# Designing an antibody against an HTH arsR-type domain-containing protein

The target is an HTH arsR-type domain-containing protein from Pseudomonadota.

Target sequence (residues named without a prefix): MTRIPKEKIISASEGLRAIAHEVRLSVLCNLLNGPMCVQELMEATGAAQSNLSQHLAKMRLMGVICNEKRGQQVYYRIANPAFSELVHALQNIYCPEMCKIAVKEG

Starting antibody Fv (heavy chain H: and light chain L:, each numbered sequentially): VH: EVQLVESGGGLVQPGGSLRLSCAASGFDIENYSIHWVRQAPGKGLEWVGWILPFFLLSNYADSVKGRFTISADTSKNTAYLQMNSLRAEDTAVYYCARKKLLYSSSGRASFFFVYWGQGTLVTVSS VL: DIQMTQSPSSLSASVGDRVTITCRASQDIYERLAWYQQKPGKAPKLLIYSADNLQSGVPSRFSGSGSGTDFTLTISSLQPEDFATYYCQQNYILPYTFGQGTKVEIK

Folding the sequences together gives this model.
Amino acid sequence: MTRIPKEKIISASEGLRAIAHEVRLSVLCNLLNGPMCVQELMEATGAAQSNLSQHLAKMRLMGVICNEKRGQQVYYRIANPAFSELVHALQNIYCPEMCKIAVKEG
Amino acid sequence: EVQLVESGGGLVQPGGSLRLSCAASGFDIENYSIHWVRQAPGKGLEWVGWILPFFLLSNYADSVKGRFTISADTSKNTAYLQMNSLRAEDTAVYYCARKKLLYSSSGRASFFFVYWGQGTLVTVSS
Amino acid sequence: DIQMTQSPSSLSASVGDRVTITCRASQDIYERLAWYQQKPGKAPKLLIYSADNLQSGVPSRFSGSGSGTDFTLTISSLQPEDFATYYCQQNYILPYTFGQGTKVEIK
């Protein structure tokens, strides 16, 4: 049987939509290297705090990332290994430089 | 413990078909890419293709594109390589492999092939 | 596709020798290079990842160096268990490609 169940197609589509944005892709690229707090993600992505927080909330709601408390800080990490695999596949298609986002924007 | 076990190799005539299995244990194949790599007798390694079941993504080397299909049955935790229109040059030991996320001394992470099955031999001969 | 060229194709060496194997990529692959060891009848075993990082469980006599297009695997003091075929692999873009292999034989 080569037919793919509709629910699998919907799930894959929702997963792709959850990361289809330059800020959200930048977040994933940075989280591939380990957990990061909001301040670190702001510096790495160049996104303003309110904009980044909206993207993080969407990614968390969609199951792309989760958070963990470390002392008084909240760190984000990639929740499902499939998204780590996807980021790696995108690097192989485009190049590793797609994930090297300058943090010098002020 | 992550393990991969190939099966289904054998002797097949040119133009024939064969399906290989890659039974996985120790992880959920839905969330990881599974790759096929082959090695012709006395020759080097050749990447064949991959599947990432969660996103329904797959890709193939040009040498097999259109003839080989990689699929997964996540309920059986098993990936498959369907080989059609087989040719003598497809004779090889076929490995399935999974990558592991590894960290460099600089702190950058990337995926490298760490987990390999034992291989299964496919012989395409008249 | 990225062509990976290894040199030499084979070599003979004695226990205790320093062995050097080179690998050249047809374009810049940065540090996205792996080295594998393969013994007859066995699957490849990862030795070095990201050009110069030693995989867990691999003896420290193995080392890697290089970036860009030119890479080197070194065995500082060859041991009896090191007689095998060695492959480099670019892990930069699909399709992944391997060098043709270097067979290390006992003299």

All structures and effects on binding described here are computed from models of the complex, not measured.

## Trial 1

Q: H:Tyr32 rests on Pro81, and H:Leu52 lies against Glu85. What does H:p.Tyr32Phe + H:p.Leu52Gly do to the starting design?

A: The variant comes out far behind in the prediction, with no reliable placement on the target. Glycine may leave a gap and loosen the loop, though this trial cannot separate the two substitutions.

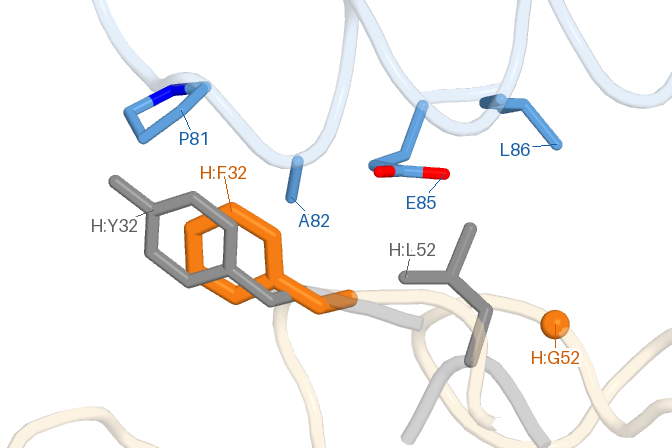
H:p.Tyr32Phe + H:p.Leu52Gly, with old side chains in gray, new ones in orange, and target residues Pro81, Ala82, Glu85 and Leu86 in blue. Each close-up shows one of several predicted models, with close polar atoms joined by dashes; only those that persist from model to model count as bonds in the text.

## Trial 2

Q: H:Tyr32 touches Pro81, while H:Phe111 spans Ser84, Glu85 and His88. How does H:p.Tyr32Glu + H:p.Phe111Leu fare?

A: It falls far behind the start, and the prediction yields no dependable complex. Leucine may cover too little of this helix, or the new negative charge may repel Glu85.

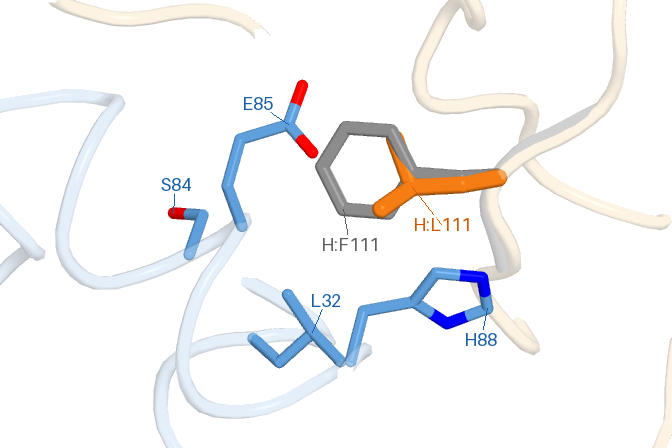
H:p.Phe111Leu, overlaid on the earlier design's pose, with Leu32, Ser84, Glu85 and His88.

## Trial 3

Q: H:Phe55 nestles among Gly15, Leu16, Ala82, Phe83 and Leu86, and L:Tyr30 meets Glu97. What follows from H:p.Phe55Tyr + L:p.Tyr30Lys?

A: The prediction puts it far behind, without a trustworthy arrangement of the partners. The nonpolar pocket probably suits a hydroxyl poorly, although losing the light-chain ring could also matter.

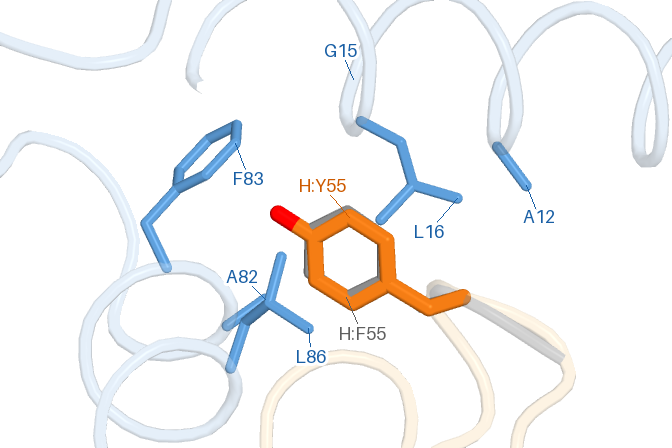
H:p.Phe55Tyr among Gly15, Leu16, Ala82, Phe83 and Leu86.

## Trial 4

Q: H:Arg108 lies against the like-charged Lys100, and H:Ser110 grazes His88. What happens with H:p.Arg108Tyr + H:p.Ser110Tyr?

A: This pair comes out behind in the prediction. H:Tyr108 contacts Lys100, Val103 and Lys104, H:Tyr110 brushes Lys100, and H:Lys99 gains a salt bridge to Glu85. However, H:Leu101 and H:Ala109 both leave Leu32, a loss of nonpolar packing that may outweigh those gains.

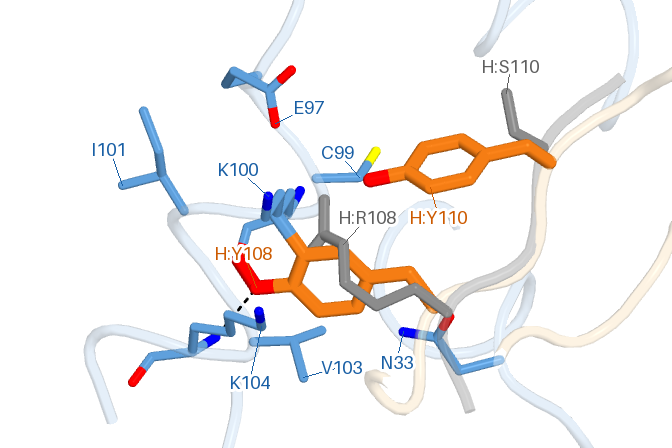
H:p.Arg108Tyr + H:p.Ser110Tyr with Asn33, Lys100, Val103 and Lys104.

## Trial 5

Q: H:Tyr32 sits on Pro81 and L:Tyr30 on Glu97. Where does H:p.Tyr32Phe + L:p.Tyr30Trp land?

A: It is about level with the start in the prediction and is not kept. Both rings retain their partners, and L:Trp30 adds a hydrogen bond to Glu97 without evident benefit. The H:Tyr32 hydroxyl seems dispensable, which points to glycine as the likelier problem in trial 1.

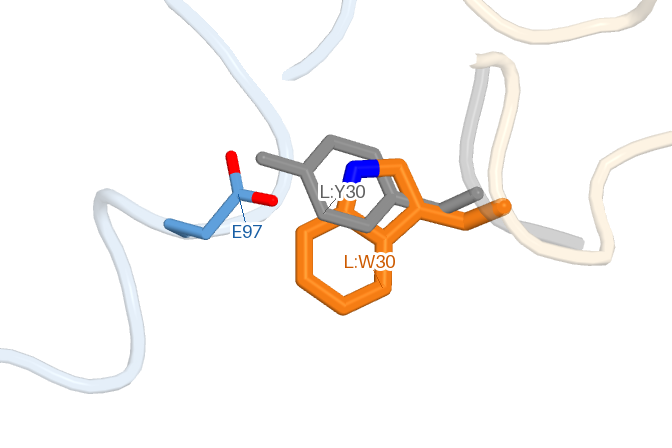
L:p.Tyr30Trp beside Glu97.

## Trial 6

Q: H:Phe54 covers Ala82 and Phe83, which H:Phe55 also touches along with Gly15, Leu16 and Leu86. What comes of H:p.Phe54Trp + H:p.Phe55Tyr?

A: The variant trails far behind in the prediction and cannot be placed with confidence. Two enlarged neighbors may crowd the pocket, and the hydroxyl shared with trial 3 is again a suspect.

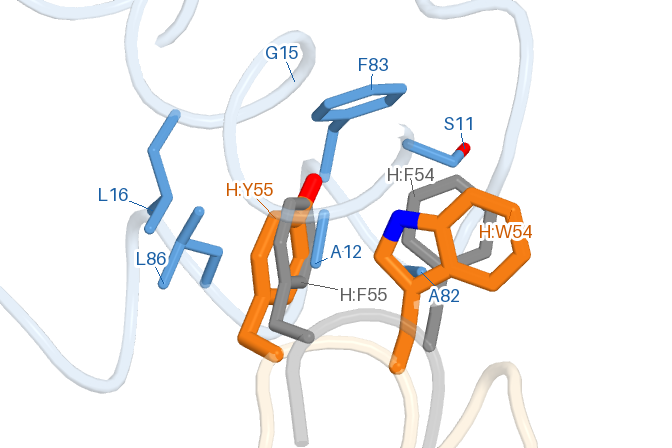
H:p.Phe54Trp + H:p.Phe55Tyr with Gly15, Leu16, Ala82, Phe83 and Leu86.

## Trial 7

Q: H:Lys99 hydrogen-bonds to His88, and H:Arg108 sits against Lys100. How does H:p.Lys99Leu + H:p.Arg108Lys compare?

A: It comes out ahead in the prediction and becomes the running best. H:Leu99 only skims Glu85 and His88, while H:Lys108 still touches Lys100. Elsewhere, H:Phe111 reaches Leu32, L:Asn91 gains a backbone hydrogen bond to Asn92, and L:Tyr96 bonds to His88. Removing the charge at H:99 may let neighbors settle better, but neither substitution is tested alone.

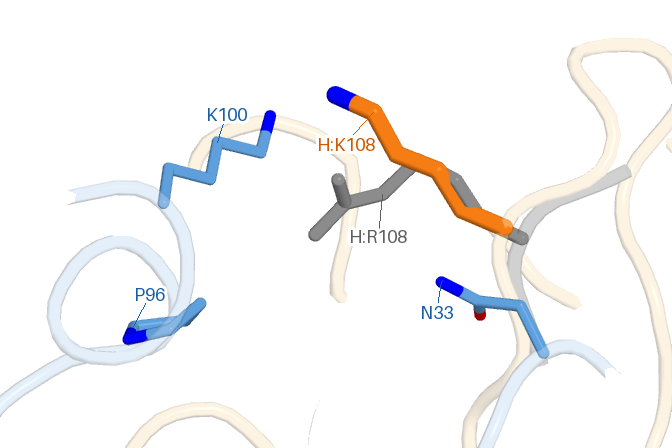
H:p.Arg108Lys with Asn33, Pro96 and Lys100.

## Trial 8

Q: H:Tyr32 leans on Pro81, while H:Pro53 has no consistent target contact. What is the effect of H:p.Tyr32Arg + H:p.Pro53Ala?

A: The prediction is essentially unchanged, so the running best stays. H:Arg32 still meets Pro81, and H:Ala53 finds no steady partner. L:Tyr30 gains a hydrogen bond to Glu97 and L:Ile93 settles against Asn92, while H:Phe111 leaves Leu32. Arginine's long carbon chain plausibly stands in for the ring.

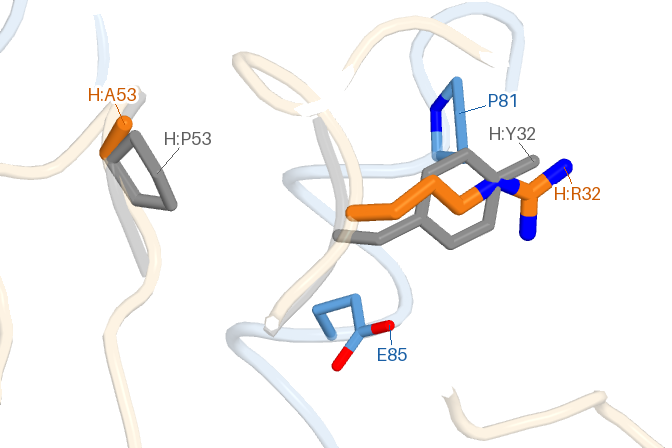
H:p.Tyr32Arg + H:p.Pro53Ala with Pro81 and Glu85.

## Trial 9

Q: H:Phe54 contacts Ala82 and Phe83, and L:Arg32 just reaches Gln91 and Pro96. What does H:p.Phe54Leu + L:p.Arg32Lys do?

A: It roughly ties with the running best in the prediction and is set aside. H:Leu54 keeps only Ala82, L:Lys32 makes no lasting contact, and H:Asn31 gains a hydrogen bond to Asn80. A ring at H:54 therefore appears optional.

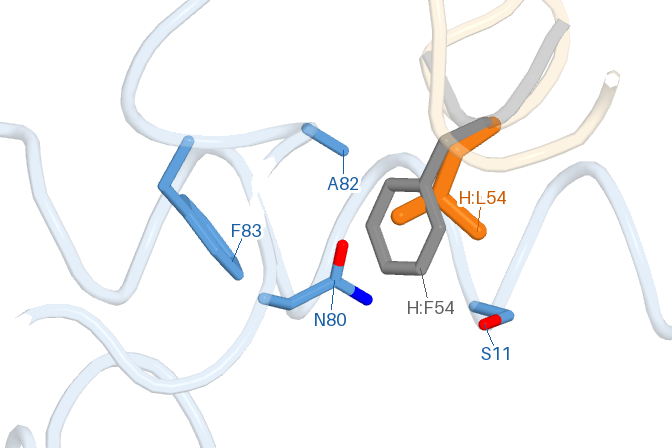
H:p.Phe54Leu with Ser11, Asn80, Ala82 and Phe83.

## Trial 10

Q: H:Leu52 lies along Glu85, and L:Arg32 brushes Gln91 and Pro96. How does H:p.Leu52His + L:p.Arg32Phe fare?

A: The prediction places it behind the running best. H:His52 touches Ala82 and Glu85 and hydrogen-bonds to the Ala82 backbone, while L:Phe32 rests on Pro96. H:Asn31 also gains packing against Ala82, and H:Tyr32 against Glu85. These added contacts do not explain the setback.

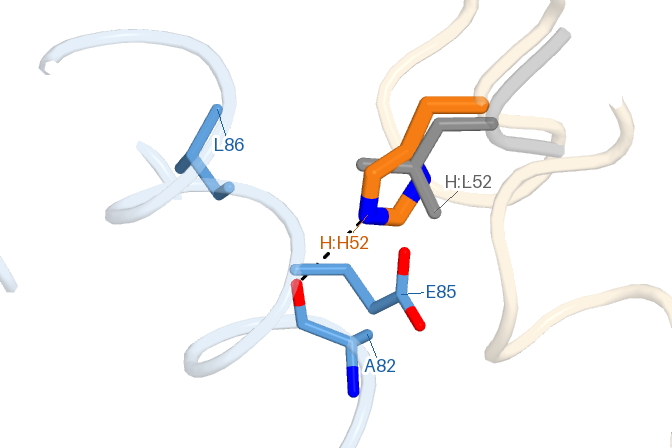
H:p.Leu52His with Ala82, Glu85 and Leu86.

## Trial 11

Q: H:Asn31 touches Pro81 and bonds backbone to backbone with Ala82, while L:Asn91 makes a backbone hydrogen bond to Asn92. What follows from H:p.Asn31Ile + L:p.Asn91Leu?

A: This variant comes out behind in the prediction. H:Ile31 keeps the old contacts and adds packing against Ala82, but L:Leu91 merely grazes His88 and Asn92, and H:Phe111 loses Leu32. The missing bond to Asn92 is a plausible cause.

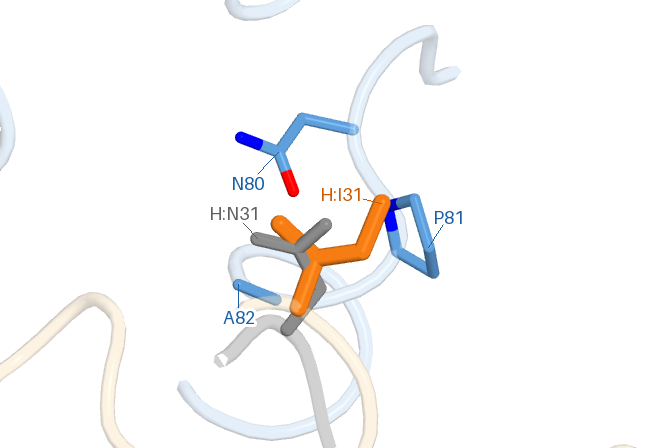
H:p.Asn31Ile beside Asn80, Pro81 and Ala82.

## Trial 12

Q: H:Phe55 occupies the pocket around Leu16 and Phe83, while H:Ala109 touches Leu32 and makes a backbone hydrogen bond to Asn33. What happens with H:p.Phe55Tyr + H:p.Ala109Ser?

A: It lands far behind in the prediction. H:Tyr55 retains the pocket contacts, and H:Ser109 adds hydrogen bonds to Asn33 and the Leu32 backbone. Yet H:101, H:109 and H:111 all lose packing against Leu32, and H:Ser33 loses its backbone bond to Glu85. Either new hydroxyl may be costly against a nonpolar surface.

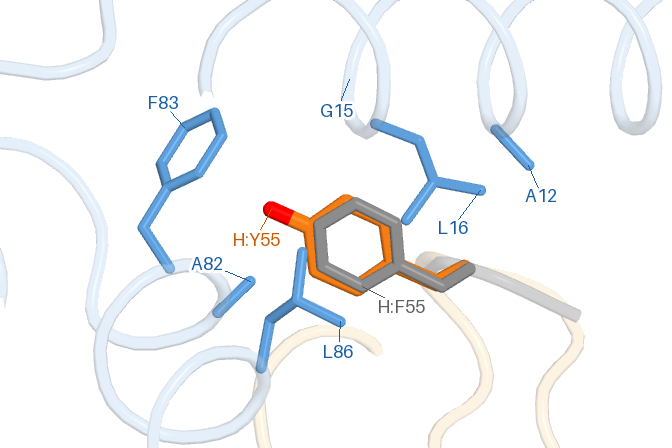
H:p.Phe55Tyr with Ala12, Gly15, Leu16, Ala82, Phe83 and Leu86.

## Trial 13

Q: H:Phe55 contacts Gly15, Leu16, Ala82, Phe83 and Leu86, and H:Leu101 meets Leu32. Where does H:p.Phe55His + H:p.Leu101Met land?

A: Far behind the running best, with no convincing predicted complex. Smaller and more polar than phenylalanine, histidine probably suits the pocket poorly, though methionine may contribute too.

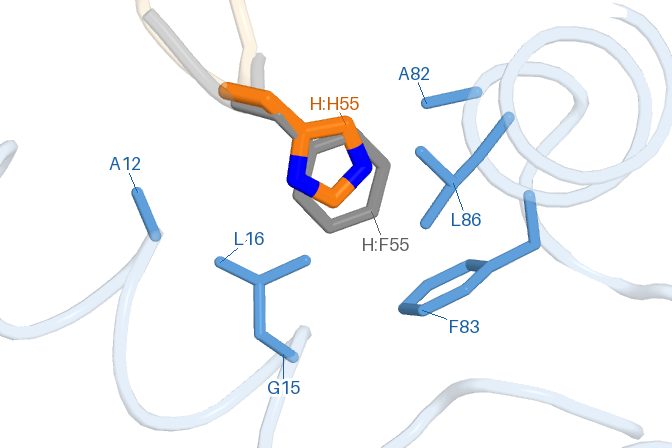
H:p.Phe55His, overlaid on the earlier design's pose, among Gly15, Leu16, Ala82, Phe83 and Leu86.

## Trial 14

Q: H:Asn31 meets Pro81 and the Ala82 backbone, and L:Ile93 lightly touches Asn92. What comes of H:p.Asn31Tyr + L:p.Ile93Lys?

A: The pair moves ahead in the prediction and joins the running best. H:Tyr31 keeps the backbone bond and spreads across Asn80, Pro81 and Ala82. L:Lys93 only skims Asn92 and Tyr94, and H:Phe111 leaves Leu32. The ring's broader coverage is a plausible explanation, but its effect cannot be separated from the lysine's.

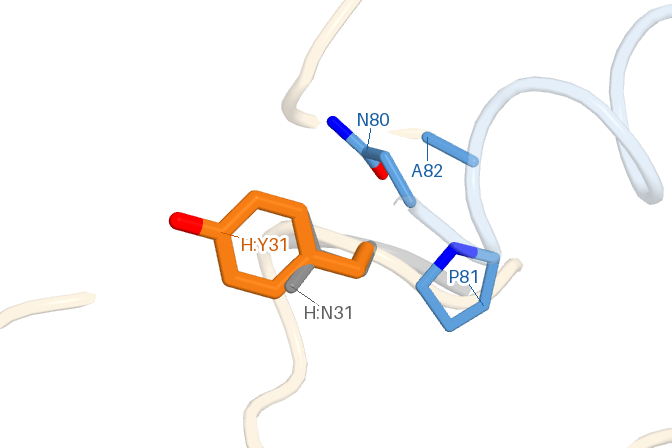
H:p.Asn31Tyr beside Asn80, Pro81 and Ala82.

## Trial 15

Q: H:Ser33 hydrogen-bonds to Glu85 through both backbone and side chain, while L:Tyr96 rests on Asn92 and bonds to it and His88. How does H:p.Ser33Asn + L:p.Tyr96Leu compare?

A: It comes out about even in the prediction and is not carried forward. H:Asn33 engages Glu85 more extensively, whereas L:Leu96 scarcely reaches Asn92. H:Tyr32 gains contact with Glu85, H:Leu52 with Leu86, and L:Leu94 bonds backbone to backbone with Asn92. These gains may offset the lost tyrosine bonds.

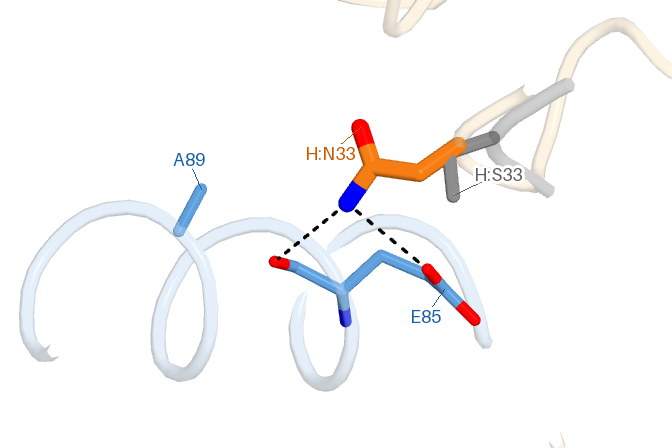
H:p.Ser33Asn with Glu85 and Ala89.

## The overall best

The design from trial 14 carries H:p.Asn31Tyr + H:p.Lys99Leu + H:p.Arg108Lys + L:p.Ile93Lys. It comes out far ahead of the start in the prediction, with moderate confidence in its modelled interface.

Final sequence: VH: EVQLVESGGGLVQPGGSLRLSCAASGFDIEYYSIHWVRQAPGKGLEWVGWILPFFLLSNYADSVKGRFTISADTSKNTAYLQMNSLRAEDTAVYYCARLKLLYSSSGKASFFFVYWGQGTLVTVSS VL: DIQMTQSPSSLSASVGDRVTITCRASQDIYERLAWYQQKPGKAPKLLIYSADNLQSGVPSRFSGSGSGTDFTLTISSLQPEDFATYYCQQNYKLPYTFGQGTKVEIK

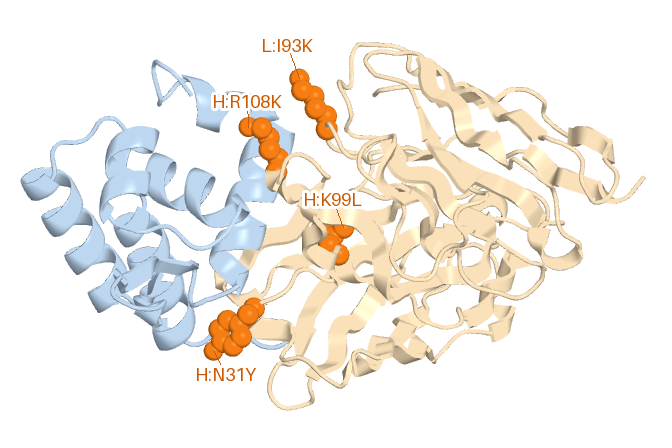
The final complex, with the target in pale blue, the binder in pale orange, and side chains that differ from the start as orange spheres.

## What this target wants from a binder

The predictions favor phenylalanine at H:55, in the nonpolar pocket formed by Gly15, Leu16, Ala82, Phe83 and Leu86. Every variant with tyrosine or histidine there falls far behind, although each carries a second substitution.

Along the stretch from Asn80 to Asn92, the favored design has a broad ring at H:31, leucine at H:52, phenylalanine at H:111, a hydrogen-bonding side chain at H:33 for Glu85, and light-chain hydrogen bonds to Asn92. Nonpolar H:Leu101 and H:Ala109 cover Leu32. H:Leu99 and H:Lys108 are favored as a pair, even though H:Lys108 ends up near the like-charged Lys100, and H:Tyr31 likewise shares its credit with L:Lys93.

There appears to be latitude for phenylalanine or arginine at H:32, leucine at H:54 and tryptophan at L:30. The predictions argue against polar groups in the H:55 pocket, glycine at H:52, and giving up the packing of H:101 and H:109 against Leu32 in exchange for extra contacts elsewhere.